# Mutating a nanobody at the surface of a bacterial metallopeptidase

The nanobody covers a largely helical surface of a bacterial metallopeptidase family protein, together with neighbouring loops and the C-terminal tail. Hydrophobic side chains lie there among histidines and acidic residues. All structures and binding outcomes below are computational estimates, and none has been measured.

Target sequence: MVKSRAKENGMPTRLRLNAAEFDGVVAQAIERLPEEIRGYLDNMMIAVRNRPSRSMLREVGLNKGDTLLGLFQGVPLVHRSVTAPPLYPDTIYLFQEPLEEVCNTIEELEEQIEITLVHEVAHFVGMTEERLTELGYG

Starting nanobody: QVQLVESGGGLVQAGGSLRLSCAASGFTLSISRMYWYRQAPGKEREWVAAIKPRDGSTEYADSVKGRFTISRDNAKNTVYLQMNSLKPEDTAVYYCYVVGSATYWGQGTQVTVSA

Co-folded model of the target and the binder:
Amino acid sequence: MVKSRAKENGMPTRLRLNAAEFDGVVAQAIERLPEEIRGYLDNMMIAVRNRPSRSMLREVGLNKGDTLLGLFQGVPLVHRSVTAPPLYPDTIYLFQEPLEEVCNTIEELEEQIEITLVHEVAHFVGMTEERLTELGYG
Amino acid sequence: QVQLVESGGGLVQAGGSLRLSCAASGFTLSISRMYWYRQAPGKEREWVAAIKPRDGSTEYADSVKGRFTISRDNAKNTVYLQMNSLKPEDTAVYYCYVVGSATYWGQGTQVTVSA
Repeated sequence: MVKSRAKENGMPTRLRLNAAEFDGVVAQAIERLPEEIRGYLDNMMIAVRNRPSRSMLREVGLNKGDTLLGLFQGVPLVHRSVTAPPLYPDTIYLFQEPLEEVCNTIEELEEQIEITLVHEVAHFVGMTEERLTELGYG
Repeated sequence: QVQLVESGGGLVQAGGSLRLSCAASGFTLSISRMYWYRQAPGKEREWVAAIKPRDGSTEYADSVKGRFTISRDNAKNTVYLQMNSLKPEDTAVYYCYVVGSATYWGQGTQVTVSA
């Protein structure tokens, strides 16, 4: 949200998409990613939820007024065990309502989803700041 | 744990300058949208400036264009607001706001511009 936010107390924002529209914006955001980052997503699930669950919020420990836009659930590559395969597919959750609340336009939403995915992939692979700069972030 | 620490506020005469800083720890600013907001007493919090991560493009509220400049130093994980030609109307608490895979607000730093 580039200008003033409409309300901090949870009043509806201007941007509200149905599920199909939101999924379309996610697909467009994925196409904008650098090839290396998009390649990591090919082996993951991307799941959309309306809002983060209470347990997800406890996991990240946010302050009052902060919110969660995306969350990786899985075992980062550097910690994988060949003898204990994961019980669930690696998943990046995108939280539709929080994402819409921080954006005024579809274009902003697409850009924010891209940013959120880059954050989660970078965490998953342990990507360095230098590498992120080489990919055009920063 | 993510922390945003604003600094650089204070009392300044009209026409003067201040530089605000927002230093992040536990979070990478280079891949985040960064904003400055301000809130004057009795007023709603209002957007001041923004800087995007990918192309580094900046935007400003009309009331500060030409006087304020947002920038960042990725090596220090810090965003700045250079405020020039300050007016009494710029008096407010200034907040850093970061949007990545979560949203984060800073604690705020007071700027007071005397006539």

Numbering runs sequentially along each chain rather than following an antibody scheme. Each variant is built from, and compared with, the best design so far, called the working design.

## 1. Position 52

The first mutation is K to R at position 52 in CDR2, where the lysine forms a salt bridge with target E111. According to the prediction, the binder holds the target about as well as before. Arginine keeps the bridge, suggesting that either positive side chain serves. The starting sequence remains the working design.

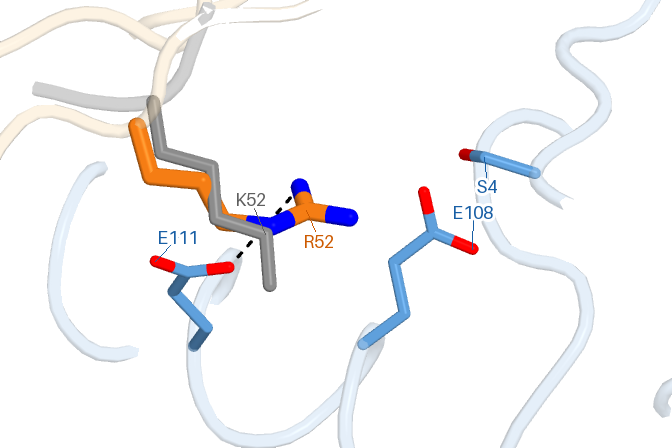
K to R at position 52 near target E108 and E111, with the old side chain gray, the new one orange and target residues blue. These views use one predicted model apiece and draw its polar contacts as dashes; only those that persist from model to model count as bonds in the text.

## 2. Positions 31 and 33

This variant changes I to L at position 31 and R to K at position 33, both in CDR1. I31 rests against target V118, H119, L132 and Y137, while R33 pairs with E108 and touches I115. The predicted interaction is far weaker than that of the working design. No reliable binding arrangement emerges, so neither conservative mutation can be singled out, and both are dropped.

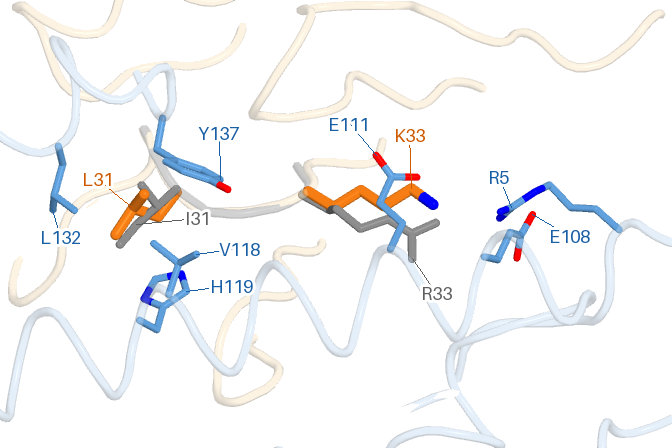
I to L at position 31 and R to K at position 33, with target E108, V118, H119 and Y137.

## 3. Positions 52, 100 and 104

K to R at position 52 joins two CDR3 mutations, G to S at position 100 and Y to H at position 104. K52 pairs with target E111, the G100 backbone hydrogen-bonds to Q112 and T116, and Y104 leans on L62. The model indicates improved binding. S100 keeps the backbone bonds and adds packing against target H119, R52 retains its bridge, and H104 only grazes L62 and D66. The added packing may help, although no mutation can take sole credit. This becomes the working design.

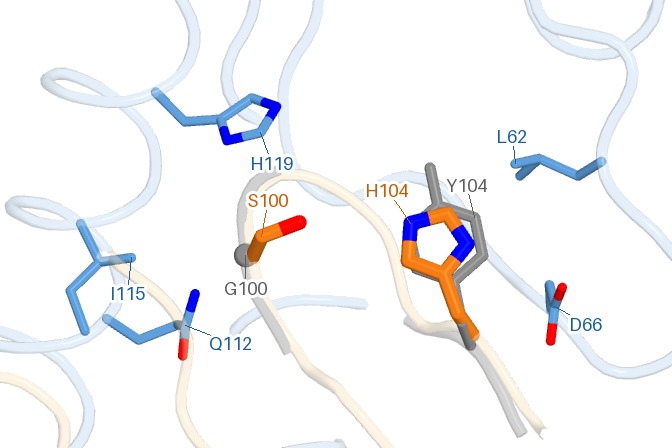
G to S at position 100 and Y to H at position 104, with target L62, D66, Q112 and H119.

## 4. Position 29

The mutation is L to F at position 29, a CDR1 residue without a persistent target contact. The prediction is that the binder holds the target less well. F29 bonds to target E129 through its backbone, but the ring finds no partner, and binder S100 loses its packing on H119. That loss may outweigh the gains. The mutation is set aside.

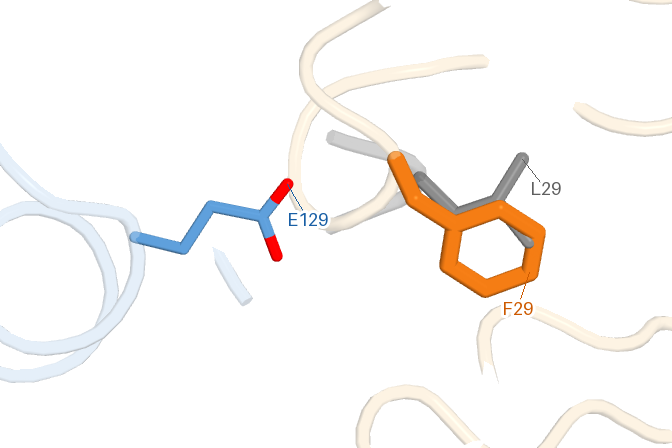
L to F at position 29, with target E129.

## 5. Positions 31 and 103

I to L at position 31 is paired with T to K at position 103 in CDR3. I31 occupies the target's V118, H119, L132 and Y137 patch, and T103 packs against T67 and hydrogen-bonds to its backbone. The modelled interaction is much weaker, and the binder has no dependable placement. Leucine at 31 has now appeared in two such variants, hinting that side-chain branching matters there, but it has not been tested alone. Neither mutation is kept.

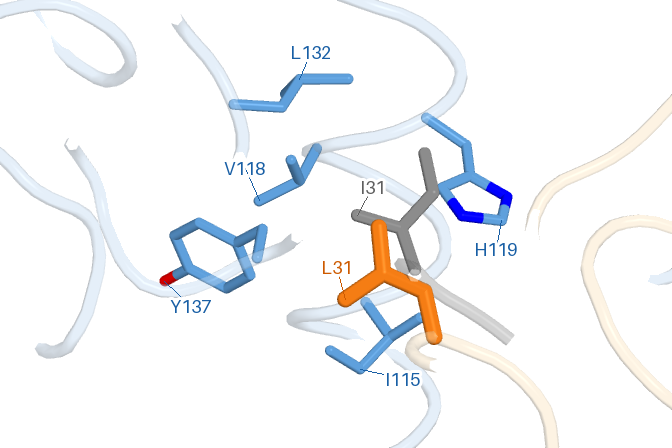
I to L at position 31, with target V118, H119, L132 and Y137.

## 6. Positions 28 and 29

Here CDR1 receives T to Y at position 28 and L to F at position 29. T28 touches target E129, and L29 has no lasting contact. The model reports improved binding. Y28 lies against target H119, A122, H123, M127, E129 and L132 and hydrogen-bonds to the backbones of A122 and M127, while F29 makes its backbone bond to E129. Since F29 alone is unfavourable, the gain points to tyrosine, whose ring and hydroxyl plausibly fill a site beyond threonine's reach. Both mutations enter the working design.

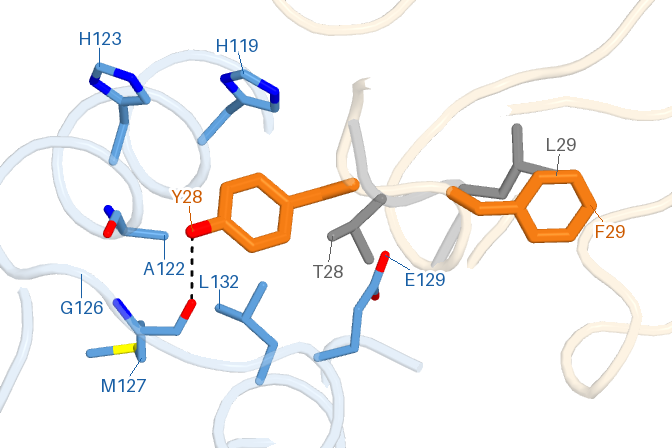
T to Y at position 28 and L to F at position 29, with target H119, A122, H123, M127 and E129.

## 7. Positions 27 and 103

The mutations are F to H at position 27 in CDR1 and T to L at position 103. F27 only brushes target H119 and E129, whereas T103 hydrogen-bonds to the T67 backbone. According to the prediction, the binder holds the target far less well, and its position becomes uncertain. Leucine, like lysine earlier, lacks threonine's hydroxyl, which may matter, though histidine could also be responsible. The working design stands.

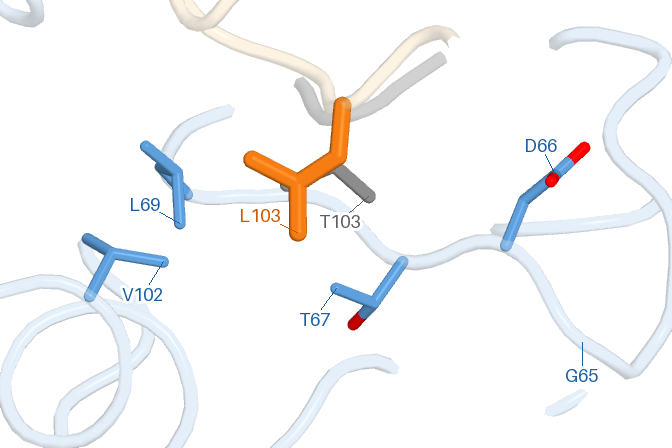
T to L at position 103, with target D66, T67 and L69.

## 8. Position 97

This variant changes Y to V at position 97, at the base of CDR3, where tyrosine rests on target V2. Its computed interaction is weaker than that of the working design. Valine appears too short to maintain the contact. Binder R33 also loses hydrogen bonds to target V102 and Q112, and R52 its bridge to E108, despite gains elsewhere. Tyrosine stays.

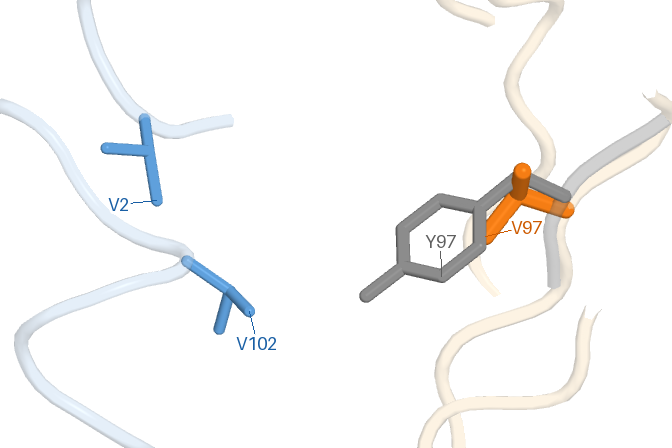
Y to V at position 97, with target V2 and V102.

## 9. Positions 27 and 99

F to H at position 27 accompanies V to Y at position 99 in CDR3. F27 lightly touches target H119 and E129, and V99 packs against V102. The model shows severely impaired binding. H27 remains peripheral, while Y99 extends its contacts to target L69 and Q112, and binder R33 loses its bond to the V102 backbone. Tyrosine may crowd this region, or histidine may support CDR1 poorly; the contacts do not decide. Both are discarded.

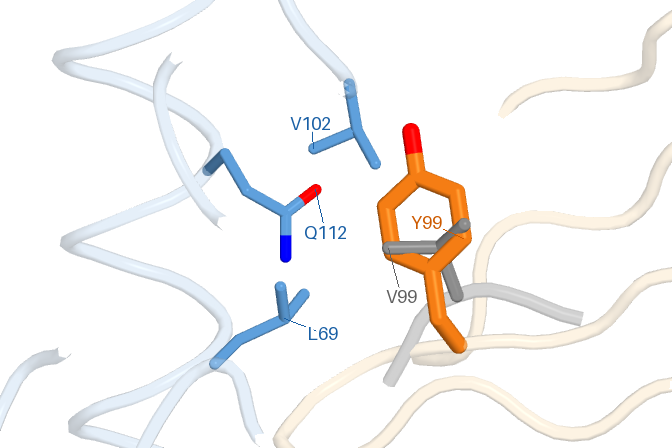
V to Y at position 99, with target L69, V102 and Q112.

## 10. Position 53

The mutation is P to I at position 53 in CDR2, where proline just grazes target I115 and G138. The binder is predicted to hold the target better. I53 makes no consistent contact, but binder H104 now packs against and hydrogen-bonds to target D66, while R52 loses its bridge to E108. Removing proline's backbone constraint may let the binder settle differently, although the contacts offer no direct explanation. I53 joins the working design.

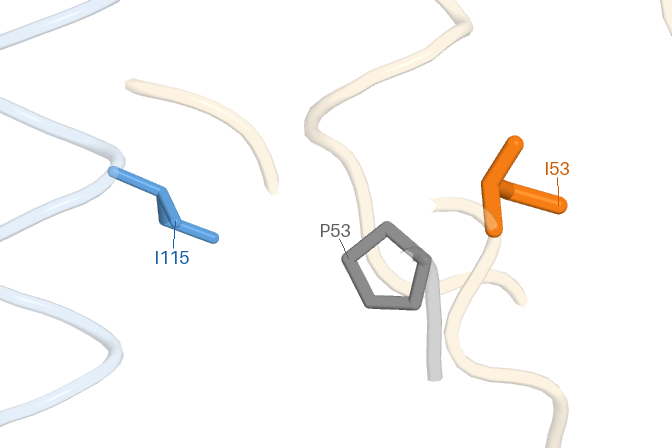
P to I at position 53, with target I115.

## 11. Position 31

Here the change is I to Y at position 31, which sits against target V118, H119 and Y137. The variant's predicted interaction is weaker. Tyrosine keeps these partners and adds I115 and a hydrogen bond to E114, yet binder S30, R54 and S101 lose bonds to target Y137, G136 and H119, respectively. The larger ring probably displaces its neighbours, and isoleucine is retained.

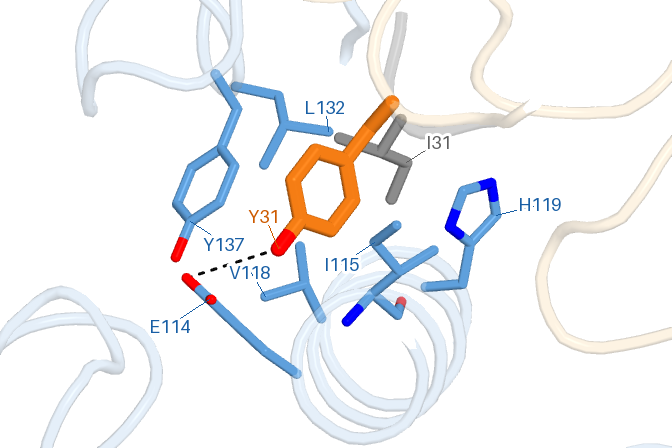
I to Y at position 31, with target E114, I115, V118, H119 and Y137.

## 12. Positions 29 and 59

F to L at position 29 is combined with E to L at position 59 in CDR2. The F29 backbone bonds to target E129, and E59 has no stable contact. The model gives greatly impaired binding. The nanobody shifts: L29 moves onto target H119, L59 skims N104, and binder Y28 leaves H119, A122 and H123. Dislodging Y28 probably accounts for the loss, though either mutation could cause it. Neither is carried forward.

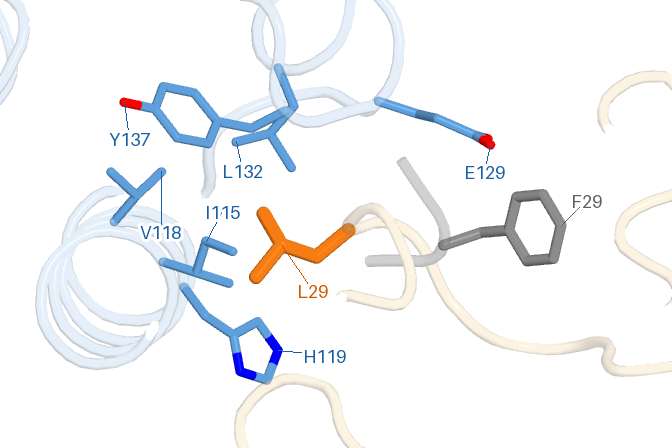
F to L at position 29, with target H119, E129 and L132.

## 13. Position 30

The mutation is S to N at position 30 in CDR1, where serine hydrogen-bonds to target E129 and the backbone of Y137. The prediction leaves the binder's hold essentially unchanged. Asparagine loses the Y137 bond but still bonds to E129 and also packs against it, so either small polar residue seems adequate. The working design keeps serine.

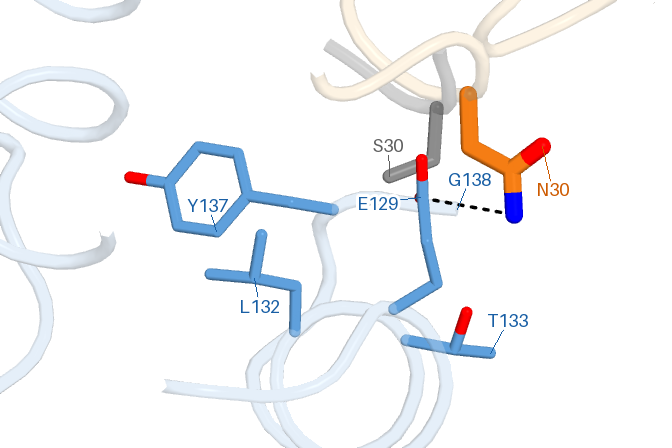
S to N at position 30, with target E129 and Y137.

## 14. Positions 28, 52 and 104

This variant carries Y to S at position 28, R to K at position 52 and H to Y at position 104. Y28 fills the site around target H123, R52 pairs with E111, and H104 bonds to D66. The computed interaction is far weaker. S28 offers only a hydrogen bond to H119, K52 keeps the bridge, and Y104 returns to L62. Emptying the tyrosine site is the likeliest cause, although losing D66 may contribute. All three are dropped.

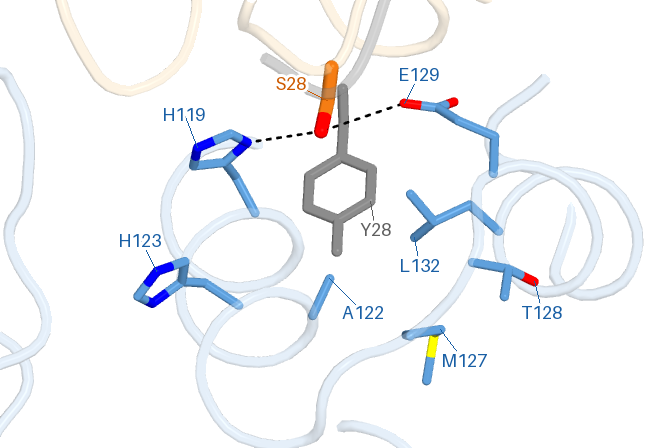
Y to S at position 28, with target H119, A122, H123 and M127.

## 15. Position 35

The change is Y to V at position 35, at the end of CDR1, where tyrosine has no sustained target contact. The model returns essentially unaltered binding. Valine makes no sustained contact either, which probably explains the tolerance. The working design is unchanged.

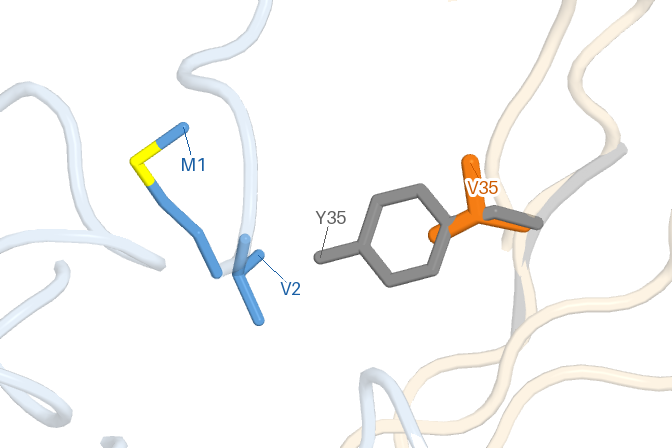
Y to V at position 35, with target M1 and V2.

## 16. Position 101

The mutation is S to D at position 101 in CDR3. Serine pairs its backbone with target L69 and G70 and hydrogen-bonds to H119 and E120. According to the prediction, the binder holds the target about equally well. Aspartate loses the latter bonds and brings negative charge near E120, but the backbone pairing survives and may be what matters most. Serine stays.

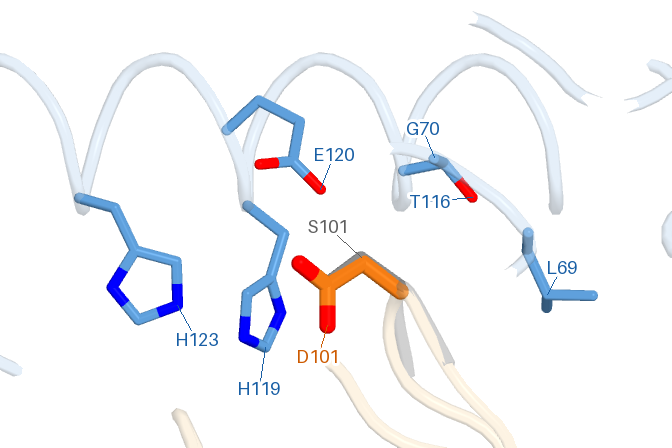
S to D at position 101, with target L69, G70, H119 and E120.

## 17. Position 102

This variant changes A to G at position 102 in CDR3, removing a methyl group that rests on target L68. Its modelled interaction roughly matches that of the working design. Glycine only skims T67, L68 and L69, but binder T103 gains packing on T67, perhaps offsetting a small loss. Alanine is retained.

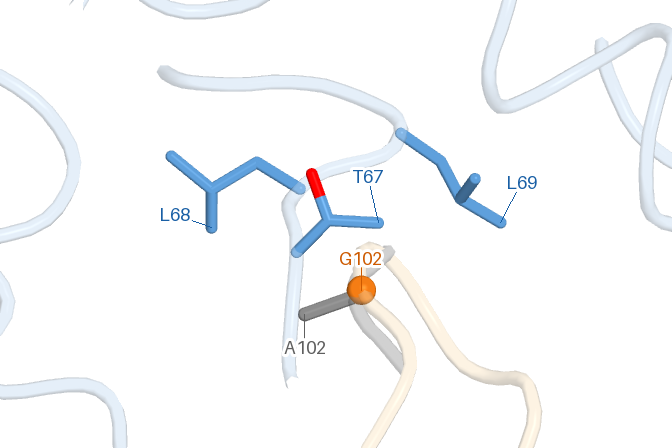
A to G at position 102, with target T67, L68 and L69.

## 18. Positions 27, 28 and 31

CDR1 receives F to L at position 27, Y to I at position 28 and I to F at position 31. F27 brushes target H119 and E129, Y28 reaches A122, H123 and M127, and I31 meets V118, H119 and Y137. The model indicates strongly impaired binding. L27 remains marginal, and I28 touches only H119, E129 and L132, without tyrosine's hydrogen bonds. F31 broadens its packing, but binder R54 loses its bond to target G136, as it does with Y31. Both effects may contribute, and the variant is discarded.

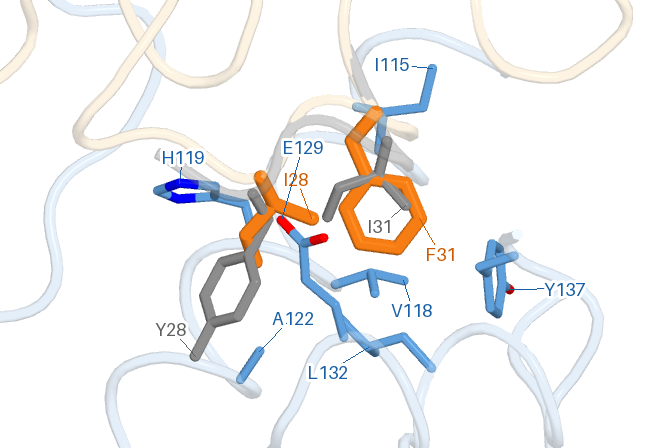
Y to I at position 28 and I to F at position 31, with target V118, H119, A122, L132 and Y137.

## What the predictions favor

The best design is variant 10, which carries Y28, F29, R52, I53, S100 and H104. It has a confidently modelled interface and is predicted to bind far better than the starting nanobody.

Final sequence: QVQLVESGGGLVQAGGSLRLSCAASGFYFSISRMYWYRQAPGKEREWVAAIRIRDGSTEYADSVKGRFTISRDNAKNTVYLQMNSLKPEDTAVYYCYVVSSATHWGQGTQVTVSA

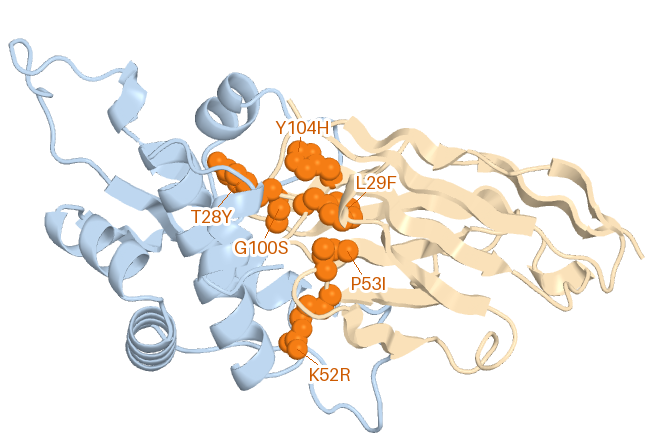
The final complex, with the target pale blue, the binder pale orange and side chains that differ from the start as orange spheres.

In CDR1, the predictions favor tyrosine at binder position 28, with its ring against target H119 and H123 and hydrogen bonds to the A122 and M127 backbones. F29 is favored only alongside it. Position 30 accepts serine or asparagine facing target E129, and isoleucine at 31 suits the hydrophobic patch at V118 and Y137.

In CDR2, binder position 52 takes either positive residue opposite target E111, R54 pairs with E114, and isoleucine is preferred to proline at 53. In CDR3, binder residues 101 and 103 pair their backbones with the target stretch from T67 to G70, and small side chains at 101 and 102 are interchangeable among those tried. The favored loop also has Y97, S100 beside target Q112 and H104 at D66.

The changes to avoid are shortening Y97 and placing tyrosine at 31. Replacing F27, Y28, R33, V99 or T103, or putting leucine at 31, also warrants caution, although that evidence comes from combined mutations. Additional contacts at one residue are not enough when they cost its neighbours theirs.